Researcher: Two sequences frame this discussion. The target is a lipocalin-like domain protein from Rhodobacterales, possibly one domain of a longer chain.
Target: MLVALLAGCAAPSLPRAPLPLRNPTAPVASQLDATLARLSGDWVVVQGAGMAPGTALGFGPGSVRIGGAALPASDTGKGRLMLGGQAVWVHWLDADNRTAAMGDPGGGRVWIMDRTGAPGERLTAAREILSWYGYDLARLEAR
The binder is a nanobody of 113 residues, and it is our first reference.
Starting binder: QVQLQESGGGLVQAGGSLRLSCAASGNISSIRSMGWYRQAPGKEREFVAAIFSGDYTQYADSVKGRFTISRDNAKNTVYLQMNSLKPEDTAVYYCASGAHSYWGQGTQVTVSS

A model of the two together, with the target as the first chain:
Amino acid sequence: MLVALLAGCAAPSLPRAPLPLRNPTAPVASQLDATLARLSGDWVVVQGAGMAPGTALGFGPGSVRIGGAALPASDTGKGRLMLGGQAVWVHWLDADNRTAAMGDPGGGRVWIMDRTGAPGERLTAAREILSWYGYDLARLEAR
Amino acid sequence: QVQLQESGGGLVQAGGSLRLSCAASGNISSIRSMGWYRQAPGKEREFVAAIFSGDYTQYADSVKGRFTISRDNAKNTVYLQMNSLKPEDTAVYYCASGAHSYWGQGTQVTVSS
């Protein structure tokens, strides 16, 4: 039944492929000194697309827990990670390791996370940095 | 509706310093982020440095530790202090703002060996 959707029955609507969350021609960078070690501990998503606001993340050595699911995590250097086999770049990690802006430069997900869920003025900076790197802020959900 | 004007470019020996300025004018009340890109002949434009609300900064790997971006909000001007210049830093430097909605005309920086 799954395969025959176009074959002359009353045609089911196929889901429209999602638009990428990032302009792929925009210049993009990751934060060189943002390491998996600096991310250690607990975070909550405050805004995101492909990562729901309120999602808890817990980073440990070689792992990340996302909403209760433990995934492998590795640091590939220069603020670039692999989380559960998916590339994730740290676009910004504030100097106190309190708020971070995270994204897949291929456009699959993007989020802002904070240790307490109340980033204050850091939220504005995180949003500006993501916009600077070509992410579509209109697609971010917030609580 | 925002005009950006760069200044401070020029010729300098390797190891030297320059300070670039980017003055913003026009409808600047909406401007929160400003930054610098550079383009060498035959190469793509590349990110150099940017400053955001709260004076948070970002730098390209190739310039971190040598370049410093700063802002004077009273003058609506952003500065790029470039120290320890290398021939590889030779490029036209462009100021950008408004998530790249506004660009200056560029200022040439040439670093001789």
């Amino acid at each position: 039944m799954l395969v025959a959707l176009l074959a002359g029955c009353a045609a089911p609507s196929l889901p429209r492929a999602p638009l990428p969350l990032r302009n792929p021609t925009a210049p993009v960078a990751s934060q060189l000194d943002a390491t998996l070690a600096r991310l250690s501990g607990d975070w909550v998503v405050v805004q995101g697309a492909g990562m729901a606001p309120g999602t808890a993340l817990g980073f440990g050595p070689g792992s990340v827990r996302i909403g209760g699911a433990a995934l492998p995590a590795s640091d590939t250097g220069k603020g670039r990670l692999m989380l559960g086999g998916q590339a994730v770049w740290v676009h910004w990690l504030d100097a106190d390791n309190r708020t971070a802006a995270m994204g897949d430069p291929g456009g699959g997900r993007v989020w802002i996370m904070d240790r307490t869920g109340a980033p204050g003025e850091r939220l504005t900076a995180a949003r500006e940095i993501l916009s600077w790197y070509g992410y579509d802020l209109a697609r971010l959900e917030a609580r | 509706q925002v005009q950006l004007q760069e200044s401070g470019g020029g010729l300098v020996q390797a190891g030297g310093s320059l300070r670039l300025s980017c003055a913003a004018s026009g409808n600047i009340s909406s401007i929160r982020s400003m930054g610098w890109y550079r383009q060498a002949p035959g190469k793509e434009r590349e990110f150099v440095a940017a400053i955001f609300s709260g004076d948070y900064t970002q730098y390209a790997d190739s310039v971190k530790g040598r370049f410093t971006i700063s802002r004077d909000n009273a003058k609506n001007t952003v500065y790029l202090q470039m120290n320890s210049l290398k021939p590889e830093d030779t490029a036209v430097y462009y100021c950008a703002s408004g998530a790249h909605s506004y660009w200056g005309q560029g200022t040439q920086v040439t670093v001789s060996s």
Where do they meet?

Modeller: Mostly on a helical stretch of the target running from E121 to Y133, flanked by W92 in a strand and by loop residues such as P27, A29, L32, D33 and D94. Target W132 is the hub: binder S33, Y37, F47, A50, F52 and H100 all pack on it. Around it, binder S53 hydrogen-bonds to target E128 through both backbone and side chain, Y56 packs on W92 and A125, and Q58 reaches H91, I129 and Y133. At the edge, framework D61 packs on L32 and K64 forms a salt bridge with D33. Binder numbers simply count along the chain. Structures and binding effects alike are computed, read from how a structure prediction model scores the interface, and none is measured.

Researcher: Start in CDR3 with A96F. The alanine makes only slight contact with target W132. What does a large aromatic ring do there?

Modeller: A96F is predicted to be deleterious, so the starting binder remains the reference. F96 does pack on W132, but H100 loses its own packing on that residue. A likely reading is that the new ring displaces an existing contact instead of adding to it.

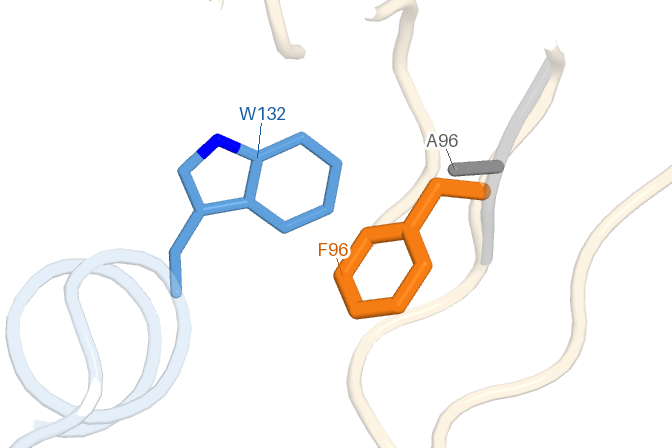
Close-up of A96F beside target W132, with the old side chain in gray, the new one in orange and the target residue in blue. Only one of the repeated predictions is pictured each time, with dashes for its possible hydrogen bonds; the discussion ignores those that don't recur across predictions.

Researcher: Next, a triple variant across CDR1 and CDR2: R32K/F52L/S53L. R32 lightly touches T124 and E128, F52 packs on E128, I129 and W132, and S53 supplies the paired hydrogen bonds to E128.

Modeller: Together, these replacements are predicted to be strongly deleterious, and the reference is unchanged. The model finds no placement it trusts, so there are no new contacts to interpret. Leucine at 53 cannot offer a side-chain hydrogen bond to E128, which may contribute, but the three effects cannot be separated here.

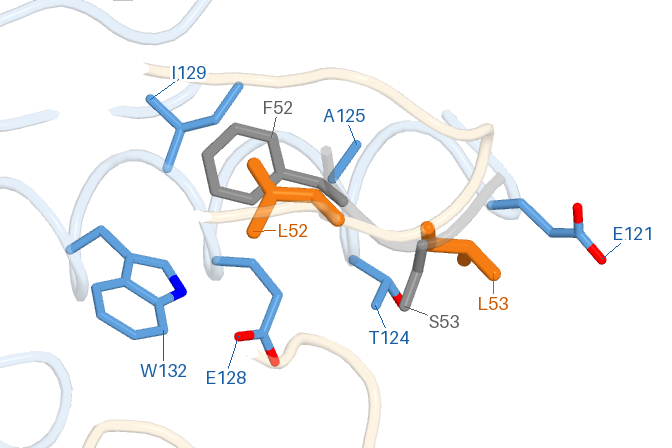
Close-up of F52L and S53L, with target residues including E128, I129 and W132.

Researcher: Back to CDR3 for A99V. The alanine lies lightly against S131 and W132. Does a slightly larger hydrophobic side chain matter?

Modeller: This one is predicted to be neutral, and the reference stays. V99 packs on S131, while the light touch on W132 is no longer listed. The small gain in bulk probably changes too little of the interface to register.

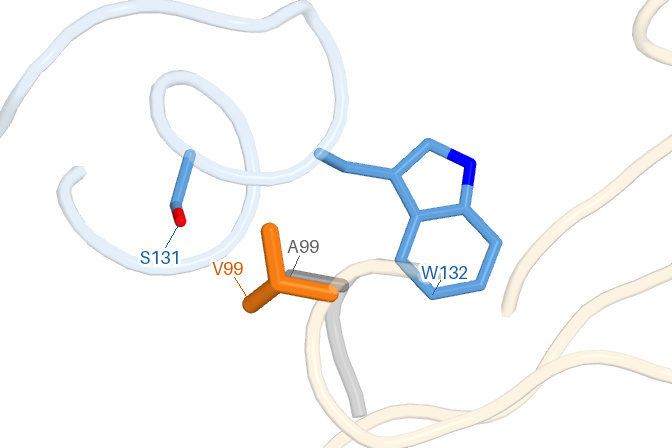
Close-up of A99V with target residues S131 and W132.

Researcher: Now Y56W, a single replacement in CDR2. Y56 packs on target W92 and A125. Tryptophan is also aromatic, but larger.

Modeller: Y56W is predicted to be strongly deleterious, so we keep the reference. Confidence in the docked arrangement disappears, leaving no dependable contacts for W56. Its bulkier, rigid ring system may not be accommodated beside W92 and A125, although the model does not show this directly.

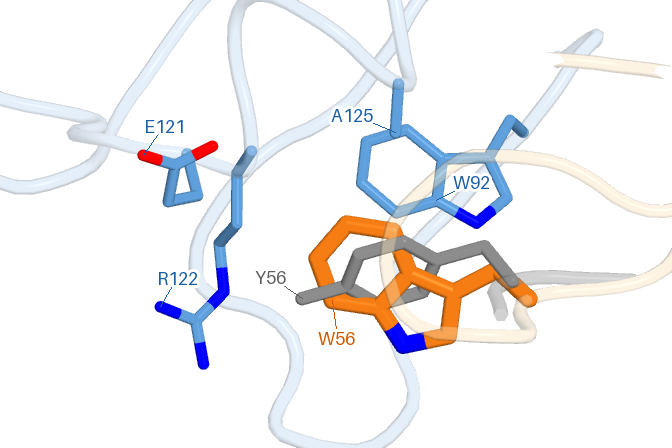
Close-up of Y56W with target residues W92, E121, R122 and A125.

Researcher: Consider S53G/Y56E/A99G. It removes the serine side chain that bonds to E128, puts a negative charge where Y56 packs on W92 and A125, and trims A99, which only grazes S131 and W132.

Modeller: The combination is predicted to be strongly deleterious, and the reference holds. Again the complex has no reliable predicted arrangement. Glycine cannot replace the serine side chain's hydrogen bond, a plausible part of the loss, but no single replacement can be blamed.

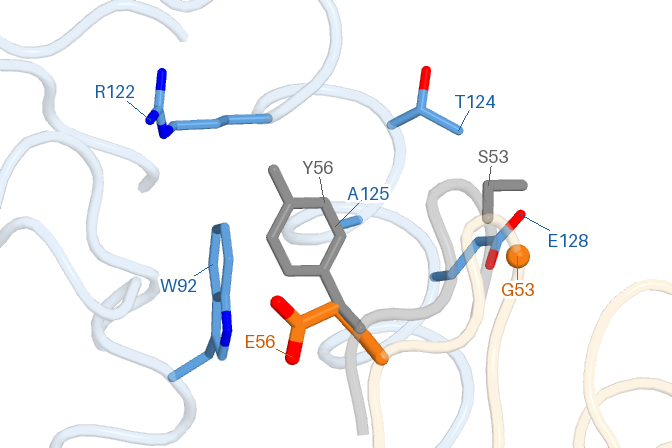
Close-up of Y56E and S53G with target residues including W92, A125 and E128.

Researcher: F52M tests one position alone. F52 packs on E128, I129 and W132, and methionine keeps the hydrophobic character without the ring.

Modeller: It is predicted to be strongly deleterious, with no change of reference. The model cannot place this variant confidently. Methionine is itself hydrophobic, so that property alone evidently does not secure the position, and the contacts don't explain why the penalty is so large.

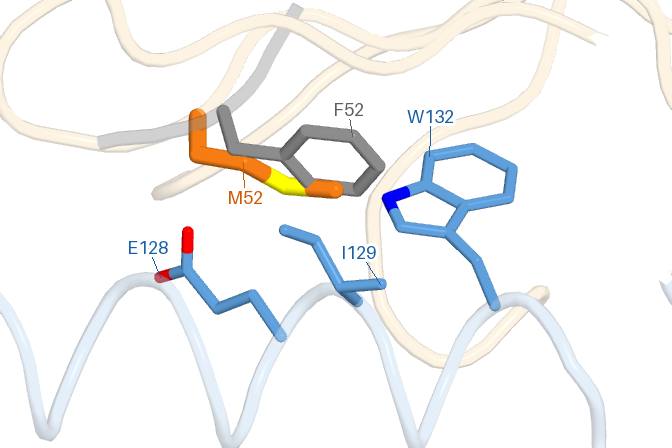
Close-up of F52M with target residues E128, I129 and W132.

Researcher: What about R32Y/S33D/A50D? R32 brushes T124 and E128, while S33 and A50 both pack on W132. Two of the replacements introduce acids.

Modeller: The prediction is strongly deleterious, and the reference is retained. No credible arrangement emerges. Two negative charges near W132 and the acidic E128 are a reasonable suspect, but the separate contributions of Y32, D33 and D50 remain unknown.

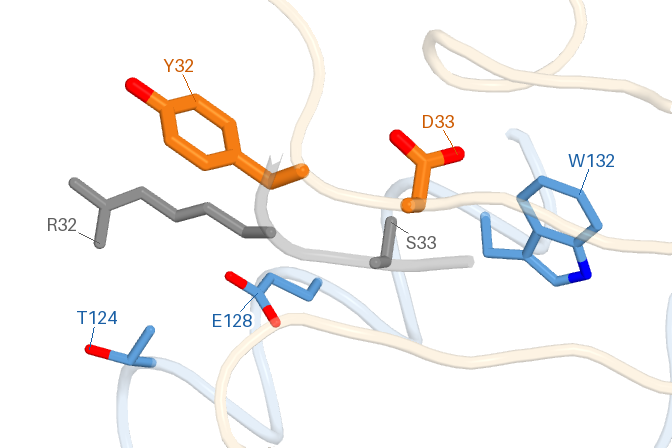
Close-up of R32Y and S33D with target residues T124, E128 and W132.

Researcher: Return to position 52 with F52E, which exchanges the packing on E128, I129 and W132 for a charged side chain.

Modeller: F52E is also predicted to be strongly deleterious, leaving the reference in place. The expected complex is not recovered with confidence. A negative charge would sit near target E128 and among hydrophobic neighbours, so repulsion and poor burial are likely problems.

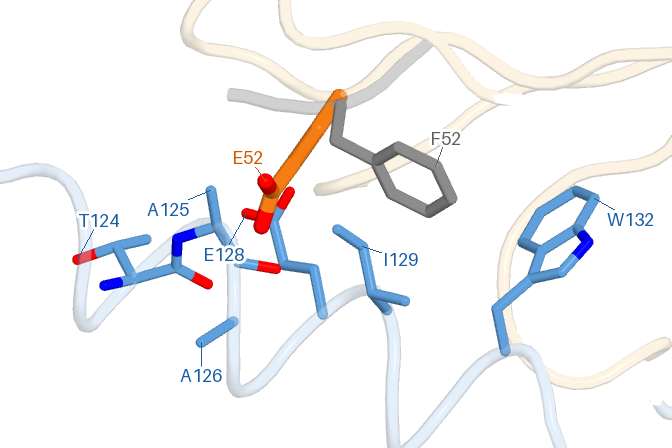
Close-up of F52E, laid onto the earlier design's pose, with target residues including E128, I129 and W132.

Researcher: The next variant is G35D/S53Q/Y56G. G35 barely meets W132, S53 holds E128 by two hydrogen bonds, and Y56 packs on W92 and A125.

Modeller: Predicted to be strongly deleterious; the reference does not move. The model gives no trustworthy interface for the trio. Glycine at 56 has no side chain to cover W92 and A125, which may hurt, but D35 and Q53 changed at the same time.

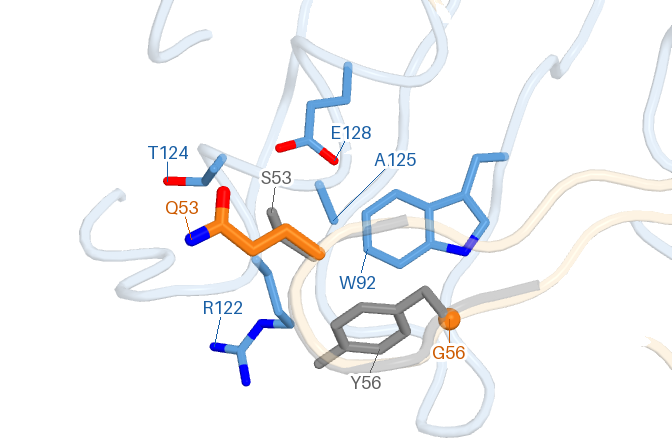
Close-up of Y56G and S53Q, laid onto the earlier design's pose, with target residues including W92, A125 and E128.

Researcher: R32K isolates a replacement seen earlier in company. The arginine lightly touches T124 and E128, and lysine keeps the positive charge.

Modeller: On its own it is predicted to be neutral, so the reference still stands. K32 packs on E128. Keeping a positive charge near that acid probably preserves what little this position contributes.

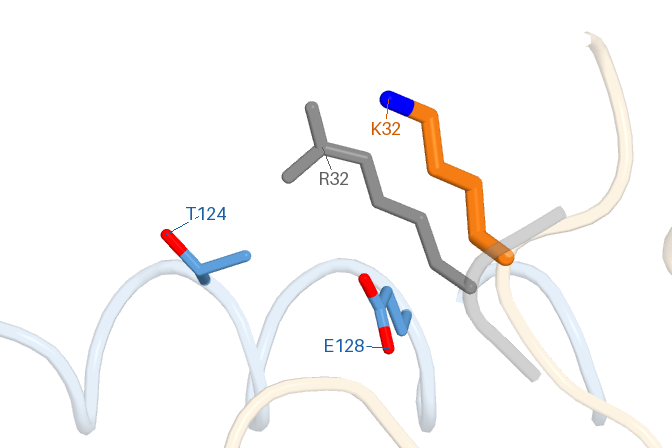
Close-up of R32K with target residues T124 and E128.

Researcher: Then Q58I. Q58 packs on I129, and its side chain hydrogen-bonds to the backbone of H91 and to Y133. Isoleucine can make neither bond.

Modeller: Q58I is predicted to be beneficial, and it becomes the new reference. I58 packs on both I129 and Y133. The likely reason is that a hydrophobic side chain suits these neighbours well enough to outweigh two lost hydrogen bonds.

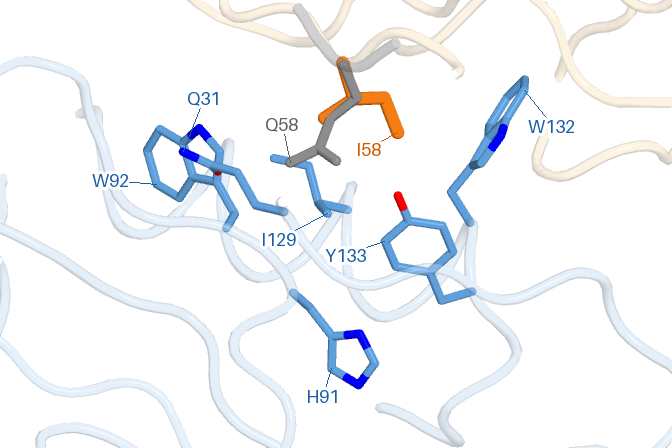
Close-up of Q58I with target residues including H91, I129 and Y133.

Researcher: Building on I58, take Y56R/A99P/S101D. In this reference Y56 packs on W92, R122 and A125, A99 lightly touches S131 and W132, and S101 has no steady target contact.

Modeller: The set is predicted to be strongly deleterious, and the Q58I variant remains the reference. R56 packs on W92 and forms a salt bridge with E121, though it also lies near the like-charged R122. P99 keeps the light touches, D101 has no steady contact, and F47 gains packing on Y133. These contacts do not account for so large a drop.

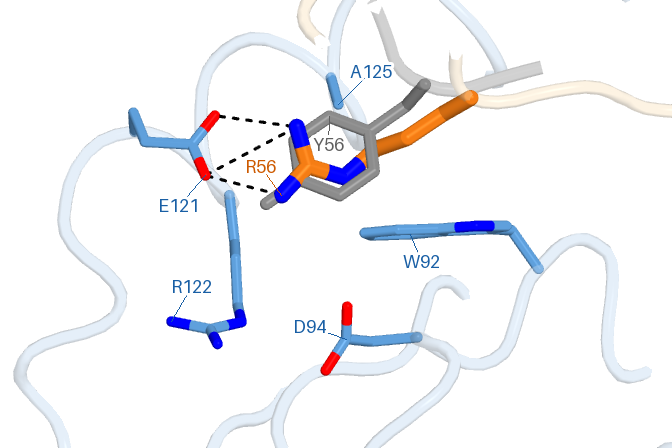
Close-up of Y56R with target residues including W92, D94, E121 and R122.

Researcher: Now F52V/Y56R/A99P, again on the Q58I reference. F52 packs on E128, I129 and W132. Y56 and A99 have the contacts just described.

Modeller: This combination is predicted to be beneficial and becomes the reference. V52 packs on A125, E128 and I129. R56 packs on W92 and makes salt bridges with D94 and E121, despite nearby R122, while P99 packs on S131 and W132. S33 gains a hydrogen bond to W132 and F47 adds packing on P27 and Y133, but S53 loses a hydrogen bond to E128. Arginine's pairing with two acids is a plausible contributor. Still, the previous variant also had R56 and P99, so the benefit belongs to the combination.

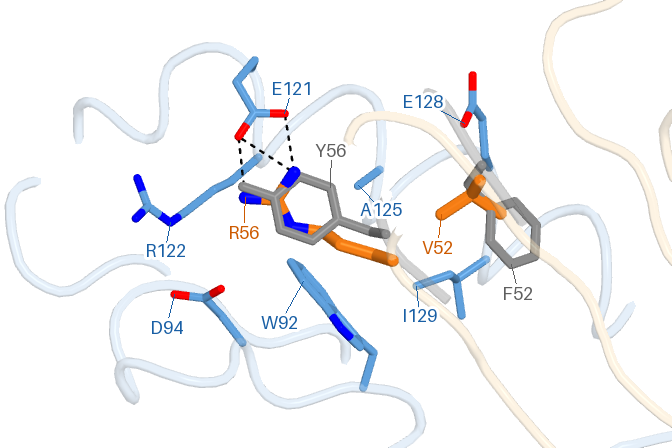
Close-up of Y56R and F52V with target residues including W92, D94, E121 and E128.

Researcher: On that reference, try I28T/S30A/S33T in CDR1. I28 and S30 have no steady target contact. S33 packs on W132 and hydrogen-bonds to it.

Modeller: The predicted effect is neutral, so the reference is kept. T33 packs on E128 and W132 in place of the old hydrogen bond. S53 regains a hydrogen bond to E128 but gives up packing on T124 and A125. These gains and losses may roughly cancel.

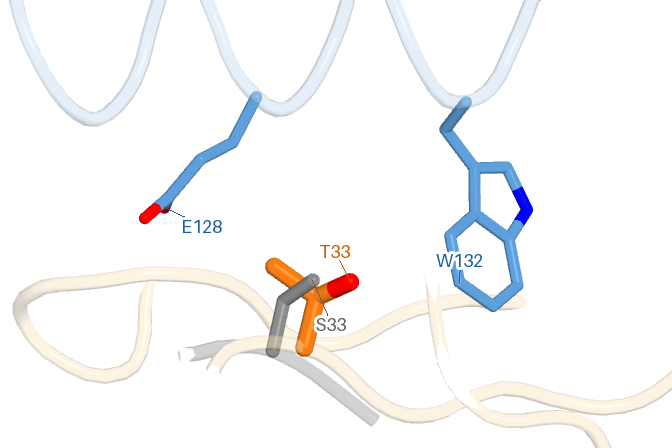
Close-up of S33T with target residues E128 and W132.

Researcher: R56K/I58T/G98E revisits two carried-forward positions. R56 packs on W92 and bridges D94 and E121, I58 packs on I129, W132 and Y133, and G98 barely meets W132.

Modeller: It is predicted to be strongly deleterious, and the reference survives. K56 packs on W92 and A125 and keeps the salt bridge with D94, but not the one with E121. T58 packs on I129 and hydrogen-bonds to Y133, with less hydrophobic contact than I58. E98 packs on W132, and S53 gains a hydrogen bond to E128 while losing packing on A125. The lost salt bridge and reduced packing may both matter, but the trial cannot apportion the damage.

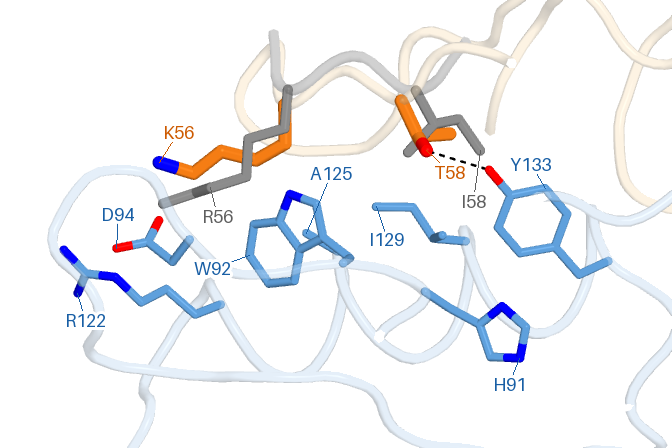
Close-up of R56K and I58T with target residues including W92, D94, I129 and Y133.

Researcher: And A50M/G54A/Y59T? A50 packs on W132, G54 lightly touches E121, and Y59 lightly touches A29 and Y133.

Modeller: Strongly deleterious is the prediction, with the reference unchanged. The binder takes up a different pose, in which M50 packs on E128, I129 and W132, while A54 and T59 have no steady contact. The longer side chain at 50 may force that shift, but the other two replacements could also contribute.

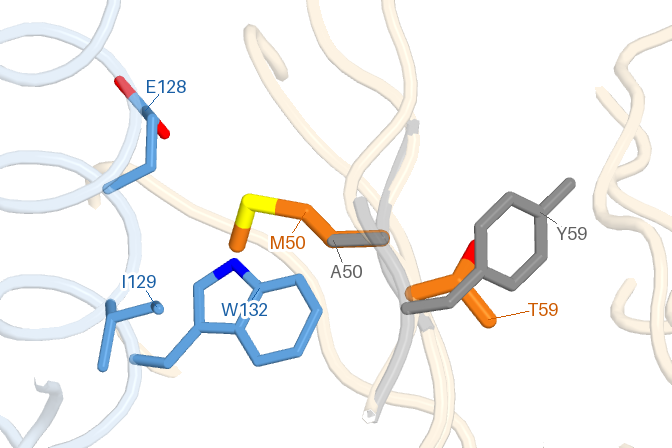
Close-up of A50M and Y59T, with the old binder laid onto the new pose and target residues E128, I129 and W132.

Researcher: Finally, S33T/D55G/S101D on the same reference. S33 packs on and hydrogen-bonds to W132. Neither D55 nor S101 has a steady target contact.

Modeller: This variant is predicted to be beneficial and becomes the reference. T33 hydrogen-bonds to E128 and still packs on W132, while G55 and D101 remain without steady contacts. S53 gains a hydrogen bond to E128 but loses packing on T124 and A125, and F47 exchanges P27 for A29. Stronger polar engagement of E128 is a plausible reason. Since T33 also appears in a neutral variant, it cannot take the credit alone.

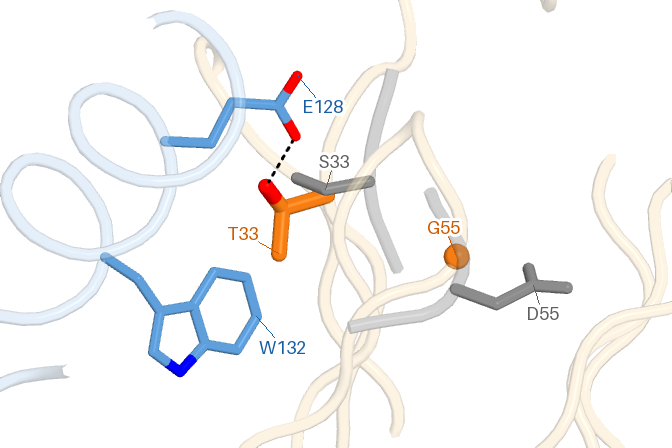
Close-up of S33T and D55G with target residues E128 and W132.

Researcher: So which design is the overall best?

Modeller: That last variant. It carries S33T/F52V/D55G/Y56R/Q58I/A99P/S101D relative to the start, and the whole set is predicted to be strongly beneficial, with a confident modelled interface.
Final binder: QVQLQESGGGLVQAGGSLRLSCAASGNISSIRTMGWYRQAPGKEREFVAAIVSGGRTIYADSVKGRFTISRDNAKNTVYLQMNSLKPEDTAVYYCASGPHDYWGQGTQVTVSS

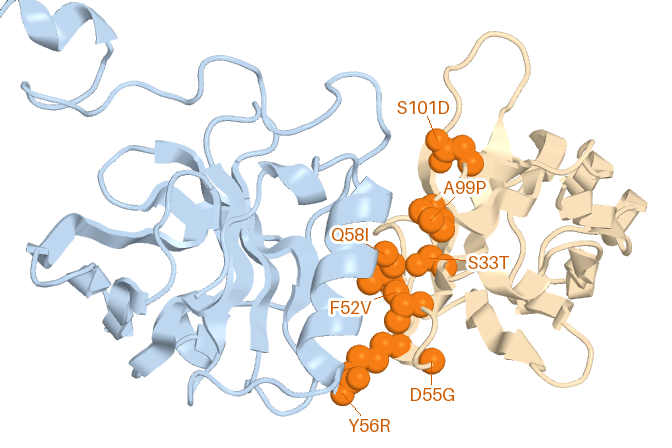
The whole final complex, with the target in pale blue, the binder in pale orange and the side chains that differ from the start as orange spheres.

Researcher: What does this target want from a binder?

Modeller: The predictions favor a compact hydrophobic centre on W132, with polar and charged contacts around it. In the final model, Y37, F47, T33 and A50 pack on W132. Adding bulk nearby is risky: F96 costs the H100 contact, and M50 appears in a variant that changes pose.

The clearest single lesson is at position 58, where isoleucine against I129 and Y133 is favored over glutamine. Threonine there occurs only in an unfavorable combination. Position 52 is demanding: methionine and glutamate each fail alone, leucine fails in company, and valine is favored only within a combination that already has I58.

At 56, arginine can pack on W92 and pair with E121, but its success depends on the accompanying replacements. Tryptophan is disfavored alone, and the variants carrying glutamate, glycine or lysine also fare badly, though none isolates that residue.

For E128, keep serine at 53, whose backbone and side chain both hydrogen-bond to it in the final model. Leucine, glycine and glutamine there appear only in failed combinations, so caution is wiser than a ban. Threonine at 33 can add another hydrogen bond, and a positive residue at 32 suits the same acid, with arginine and lysine predicted to be equivalent. Avoid placing new acids close to E128, as F52E warns most directly. Above all, judge a replacement by what the whole interface keeps, not just by the contact it adds.